# Designing a minibinder for an Actinoplanes DUF3168 domain-containing protein

The target is a DUF3168 domain-containing protein from Actinoplanes.

Target sequence: MDYSAIAAGLAAAAAGCTYPGPDGTPRHLLAHGWAPEHVDPPSFEVGEIAIDGDQSFSDDTGSAIETGLITCRVYVARSGAAEAAHELLRLLLRSHGPSSIKAALEADRTLGGVVDALVVERRTGYGMYDVAGVTYYGARFEVRVWGRSG

Starting binder: NFEKFFEKAEKQLKKFKKFIRKHKDIEELEDKHDYVQLELDYLMRRMEREAKKSGQQEEFEKLKKRIKKLQKKVQKFFAEVIKRRERRERQ

The predicted pose of the binder on its target:
């Protein structure tokens, strides 16, 4: 699988996610296929990629299966109104709807043919994150992908 | 071998039912259910492609029906568990 193309595809998919801006107008989520040095929240980033070998079913399908686990992160600003920041983060962590990062990432389960299948396997790590000395509220998305080797 | 694949699928779905009993977080359960069902759907699509190449489409269709029946039973069980847990969380 082409993991550079996967990272770019995940960022493009996450940018399809929207949230209410200060004036009530929907804004697209800022998304990067890498972890930027400085965060401009609310934002999404693709982080660590772990490549797994064969899964438990590979012998039964008659072909080698490559799978990857990609850790992605979302950040929101710590505002003076912490309740509003948590409300936004919880909205982005929903299972469904236009503000769901999971739904946005899963909207095209092939990422335009870059992978054979994709699922957000786990939403976790709700808490605080320190990036370049600044603390944000955030969470992680563990994205499982399947594809052909090579 | 189609029968070995069915046995592995059945085992994975049993394992998921045990996972439901051990975990309380609804979002965690939803993600795991999505993973288990989508993994099986993907693997069946790959097997269908190989079955077409080897002329085993009829045999594969029998397997597919058996697995879909199991997936539906697990989905119904999962939906009941989520419904009960959502009531408790509102109390």
């Amino acid at each position: 699988m082409d993991y550079s193309a996967i990272a770019a595809g995940l960022a493009a998919a996450a940018a399809g996610c929207t949230y209410p801006g200060p004036d009530g107008t929907p804004r697209h989520l800022l998304a990067h296929g890498w972890a930027p040095e400085h965060v401009d929240p609310p934002s999404f980033e693709v982080g660590e990629i772990a490549i797994d070998g064969d899964q438990s079913f590979s012998d039964d399908t008659g072909s080698a299966i490559e799978t990857g686990l990609i850790t992605c992160r979302v950040y929101v600003a710590r505002s003076g109104a912490a309740e509003a920041a948590h409300e936004l983060l919880r909205l982005l962590l929903r299972s469904h709807g236009p503000s769901s990062i999971k739904a946005a990432l899963e909207a095209d389960r092939t990422l335009g043919g870059v992978v054979d299948a994709l699922v957000v396997e786990r939403r976790t790590g709700y808490g605080m994150y320190d990036v370049a000395g600044v603390t944000y509220y955030g969470a992680r998305f563990e994205v499982r992908v399947w594809g052909r080797s090579g | 071998n189609f029968e070995k694949f069915f046995e592995k699928a059945e085992k994975q779905l049993k394992k998921f039912k045990k996972f439901i009993r051990k975990h309380k977080d609804i979002e965690e359960l939803e993600d795991k259910h999505d993973y288990v069902q989508l993994e099986l759907d993907y693997l069946m699509r790959r097997m269908e492609r190989e079955a077409k190449k080897s002329g085993q489409q009829e045999e594969f269709e029998k397997l597919k029906k058996r697995i879909k029946k199991l997936q539906k039973k697990v989905q119904k069980f999962f939906a009941e568990v989520i419904k009960r847990r959502e009531r408790r969380e509102r109390q």

All structures and binding effects described here come from computer prediction, not from laboratory measurement.

## Round 1: E27M

What does E27M, in the binder's second helix, do to the starting design?

Result: Predicted affinity is much higher, and this becomes the best design so far. Both glutamate and methionine rest against target R123, and binder M47 gains a contact with target D60. Methionine may suit the greasy stem of the arginine better, though the contacts hardly explain so large a gain.

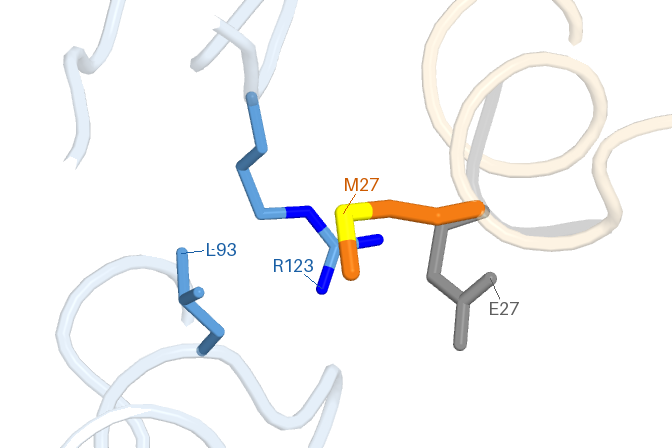
E27M near target L93 and R123, with the old side chain gray, the new one orange and target residues blue. Here and below, any dashes link polar atoms that lie close in one sampled model; the text counts only contacts that most of the models share.

## Round 2: L38T

How does the binder respond to L38T, further along that helix?

Result: Predicted affinity rises, and the mutation is kept. Leucine lies against target R109, V119 and W146. The smaller, polar threonine keeps V119 and hydrogen-bonds to R109, which also gains a salt bridge with binder D34. These polar links seem to outweigh losses that include the bond from binder Y42 to target D116.

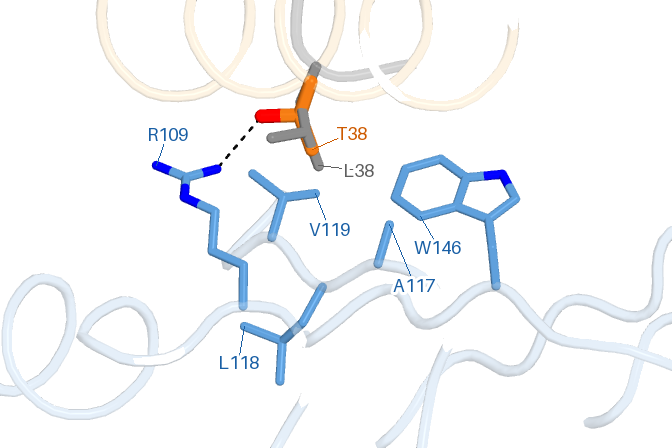
L38T with target R109, V119 and W146.

## Round 3: Y42F, R46H, Q56R, R87K

What follows from combining Y42F, R46H, Q56R and R87K?

Result: Predicted affinity is about the same, so the set is dropped. Phenylalanine covers the same target patch as tyrosine: I65, D116, A117 and W146. Histidine stays against target T61 and I65 but lacks the arginine's hydrogen bonds to S63. Binder positions 56 and 87 make no lasting contact with the target.

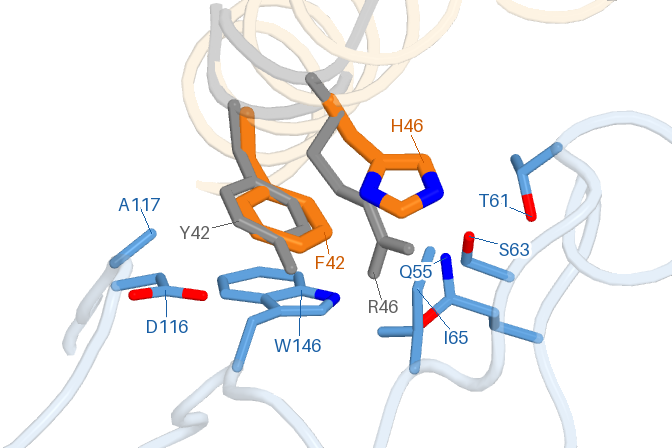
Y42F and R46H among target T61, S63, I65, D116 and W146.

## Round 4: D31E, D34Q, R45Q, E50I

How does the second helix take D31E, D34Q, R45Q and E50I?

Result: Predicted affinity is far lower, with no reliable bound structure, and the mutations are discarded. In the best design so far, binder D31 forms salt bridges with target K102 and R123, and binder D34 with K102 and R109. Lengthening one acid and neutralizing the other may upset this network. Binder R45, which bonds to the backbone of target D116, and the peripheral E50 also change, so the cause is uncertain.

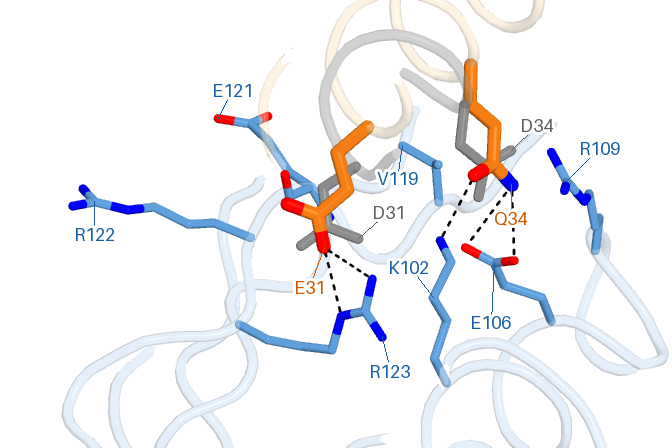
D31E and D34Q with target K102, R109 and R123.

## Round 5: Y42F

What does Y42F do alone?

Result: Predicted affinity hardly moves, and tyrosine stays. Either ring sits on target I65, D116, A117 and W146, suggesting that the hydroxyl adds little.

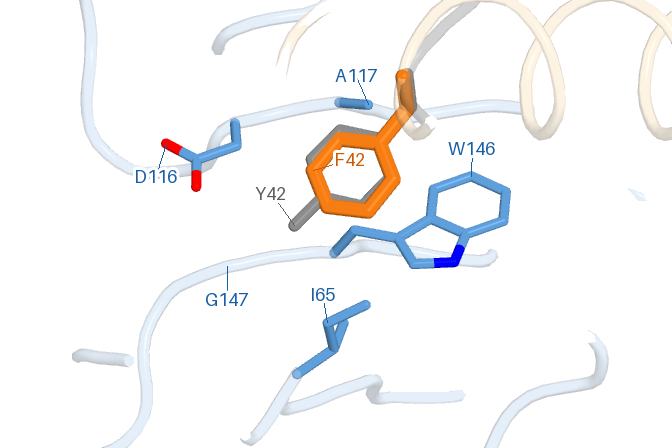
Y42F with target I65, D116, A117 and W146.

## Round 6: T38H

How does T38H compare with the best design so far?

Result: Predicted affinity is lower, so threonine remains. Histidine still hydrogen-bonds to target R109 and touches V119, but binder D31 loses its salt bridge to target K102, and binder R45 its bond to target D116. Although binder Y35 and Y42 regain contacts, the bulkier ring may shift the helix unfavorably.

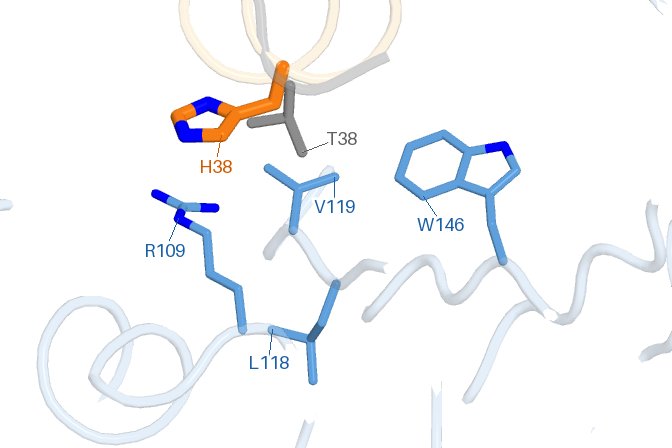
T38H with target R109, V119 and W146.

## Round 7: K8E, M27A, Y35M, Y42E

What happens with K8E, M27A, Y35M and Y42E together?

Result: Predicted affinity falls sharply, no dependable pose emerges, and the set is rejected. K8E puts an acid where the binder had a salt bridge to target D60, and M27A shortens the side chain lying on target R123. The binder also loses both tyrosines that cover target W146, with Y42E bringing negative charge toward target D116. Any of these could contribute.

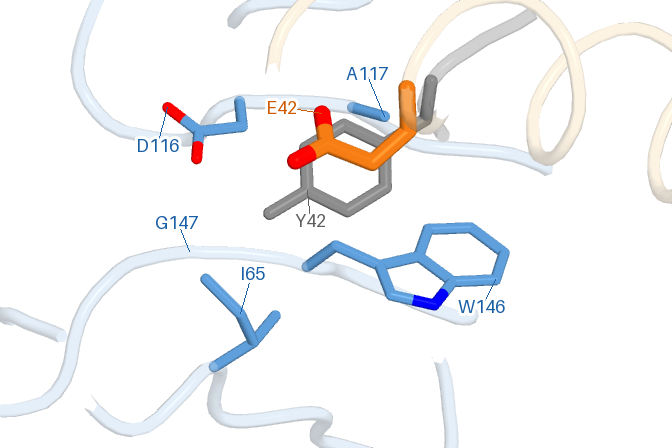
Y42E with target I65, D116, A117 and W146.

## Round 8: E89L

What is the effect of E89L, in the binder's third helix?

Result: Predicted affinity is essentially unchanged, and the mutation is left out. Neither side chain engages the target steadily.

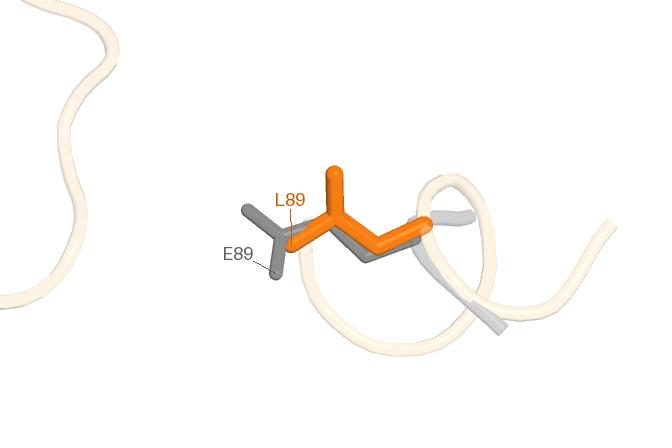
E89L, with no target residue close enough to draw.

## Round 9: F5Y, E39Y, R45K, R46L

Where do F5Y, E39Y, R45K and R46L take the design?

Result: Predicted affinity is higher, and all four are carried forward. Binder Y39 reaches target F57 as well as W146, the glutamate's partner. Binder L46 gives up the arginine's hydrogen bonds to target S63 and nestles against F57 and I65. Better coverage of this hydrophobic patch plausibly helps, but no mutation is isolated.

Binder K45 keeps the bond to the backbone of target D116, which gains a hydrogen bond from binder Y42 and a salt bridge from binder R49. In the first helix, Y5 only grazes target D59, while K8 loses its salt bridge to target D60.

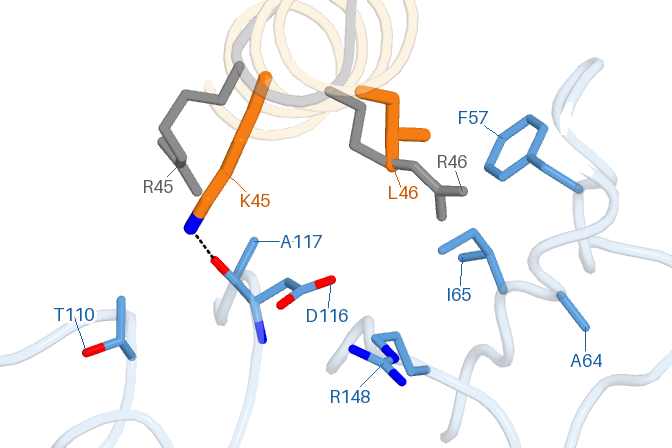
R46L and R45K with target F57, I65 and D116.

## Round 10: E30D, D31F, Y35I, Y42H

How do E30D, D31F, Y35I and Y42H fare as a group?

Result: Predicted affinity is much lower, the model cannot place the binder with confidence, and none is kept. D31F removes the acid facing target K102 and R123, while E30D shortens the one reaching target S95 and R123. Both tyrosines on target W146 are replaced too, so charge pairing and packing may suffer together.

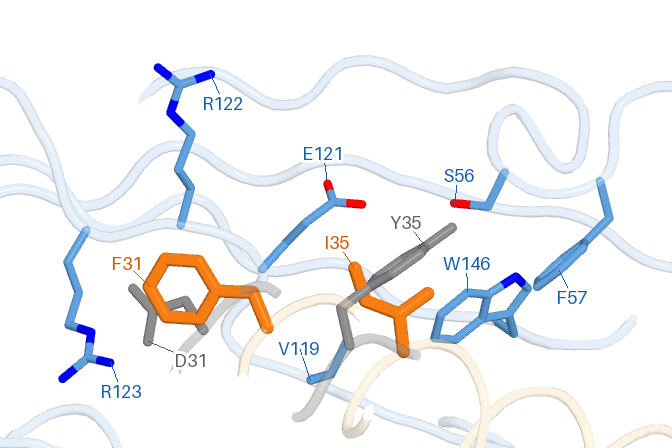
D31F and Y35I with target E121, R122, R123 and W146.

## Round 11: Y42F

What does Y42F do now that its neighbors have changed?

Result: Predicted affinity stays level, and tyrosine is retained. Phenylalanine cannot hydrogen-bond to target D116, but it keeps the ring's packing and adds target F57. The ring appears to matter more than its hydroxyl.

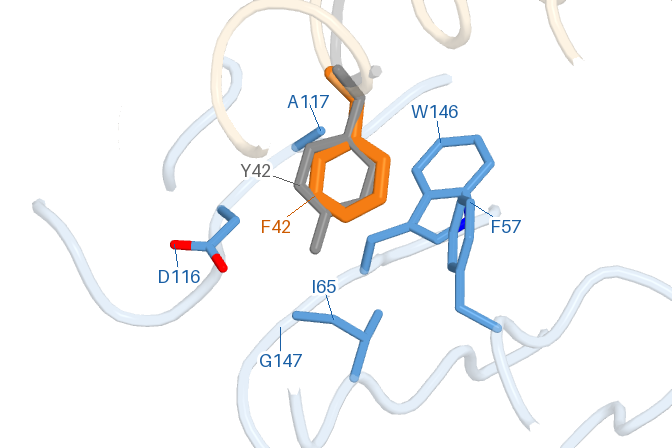
Y42F with target F57, I65, D116 and W146.

## Round 12: E30Q, D31W, Y39I, R49K

What comes of E30Q, D31W, Y39I and R49K?

Result: Predicted affinity drops, and the best design so far stands. The salt bridges from binder positions 30 and 31 disappear, although W31 hydrogen-bonds to target S95 and spreads over K102, V120, R122, R123 and F141. Binder I39 no longer reaches target F57, and binder K49 sits near the like-charged target R148 instead of pairing with D116. The tryptophan's packing apparently does not offset the combined losses.

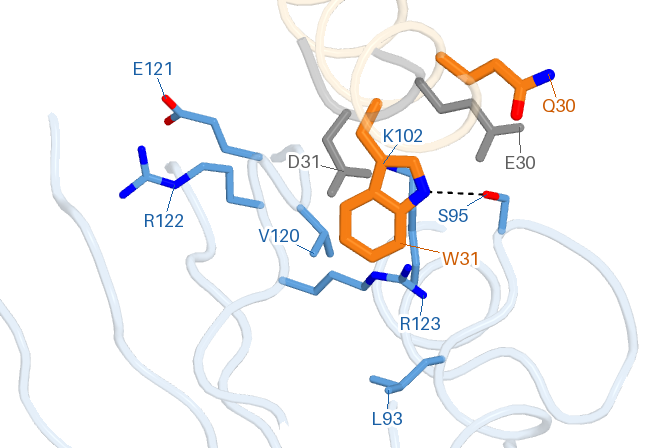
D31W and E30Q with target S95, K102, R122 and R123.

## Round 13: L13K

How does L13K, in the first helix, affect the binder?

Result: Predicted affinity is similar, and leucine stays. Neither residue has a steady partner on the target. Binder Y42 loses its hydrogen bond to target D116, again at no apparent cost.

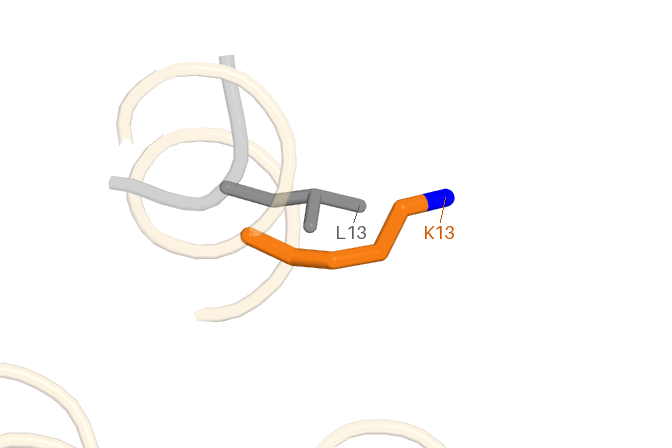
L13K, with no target residue near enough to show.

## Round 14: D31P, D34Y, Y39K, R49E

What do D31P, D34Y, Y39K and R49E do in combination?

Result: Predicted affinity is far lower, with no trustworthy complex, so the set is abandoned. The binder loses acids that pair with target K102, R109 and R123, and proline may distort its helix. Y39K places a charge by hydrophobic target F57 and W146, and R49E reverses the charge facing target D116. Their individual effects cannot be separated.

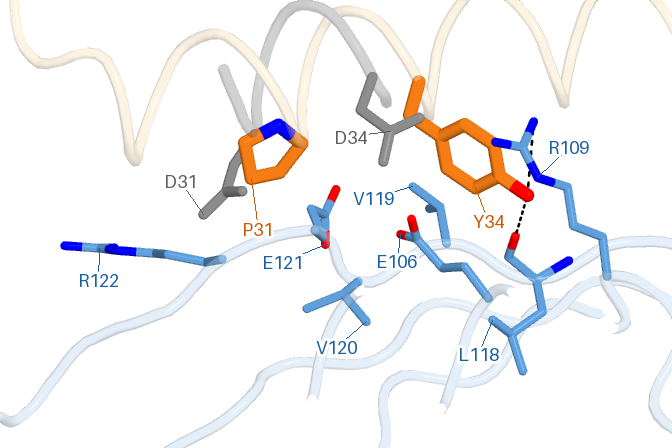
D34Y and D31P with target E106, R109, V119 and R122.

## Round 15: Y35L

What changes with Y35L alone?

Result: Predicted affinity shows little difference, and the mutation is not adopted. Leucine touches target E121 and W146 just as tyrosine does, so an aromatic ring seems unnecessary here.

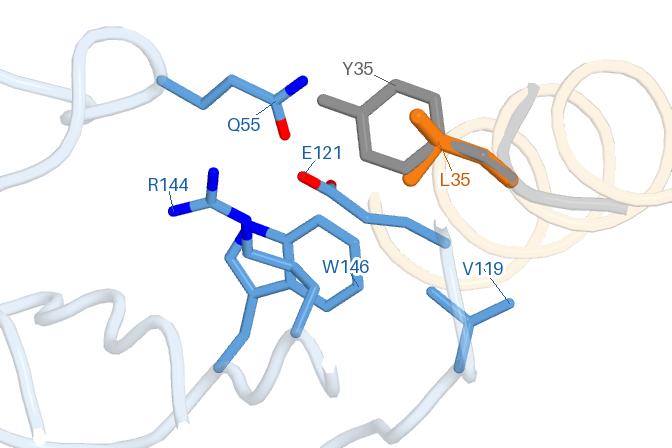
Y35L with target V119, E121 and W146.

## Round 16: E48K

What does the charge reversal E48K do?

Result: Predicted affinity holds steady, and glutamate is kept. Though on the second helix, this position makes no persistent target contact with either residue.

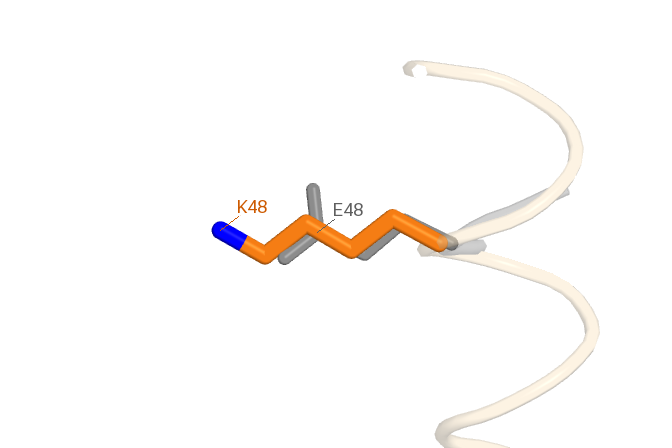
E48K, with no target residue within drawing range.

## What this target wants from a binder

The best design overall comes from round 9 and carries F5Y, E27M, L38T, E39Y, R45K and R46L. Its predicted affinity is much higher than the starting binder's, and its interface is modelled with confidence.

Final binder: NFEKYFEKAEKQLKKFKKFIRKHKDIMELEDKHDYVQTYLDYLMKLMEREAKKSGQQEEFEKLKKRIKKLQKKVQKFFAEVIKRRERRERQ

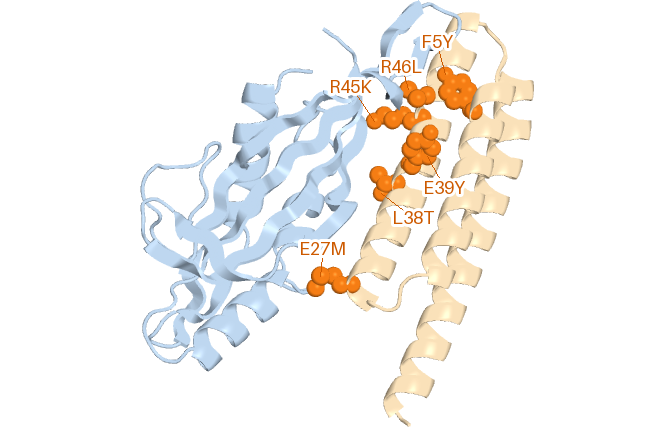
The final complex, with the target pale blue, the binder pale orange and side chains that differ from the start as orange spheres.

The binder's second helix carries most of the interface. Toward one end, the predictions favor methionine at 27 against target R123, and acids at 30, 31 and 34 facing target K102, R109 and R123. Every set altering D31 lowers predicted affinity, though it is never changed alone. At 38, small, polar threonine beside target R109 does better than leucine or histidine.

Further along, the predictions favor hydrophobic side chains over target F57, I65 and W146: tyrosine or leucine at 35, tyrosine or phenylalanine at 42 and, on the evidence of a combined change, tyrosine at 39 and leucine at 46. Binder K45 and R49 supply positive charge beside target D116.

The predictions argue against stripping the acidic cluster, or adding charge over the hydrophobic patch, although both warnings rest on grouped mutations. The changes tried at binder positions 13, 48, 56, 87 and 89, which lack steady target contacts, bring no predicted benefit.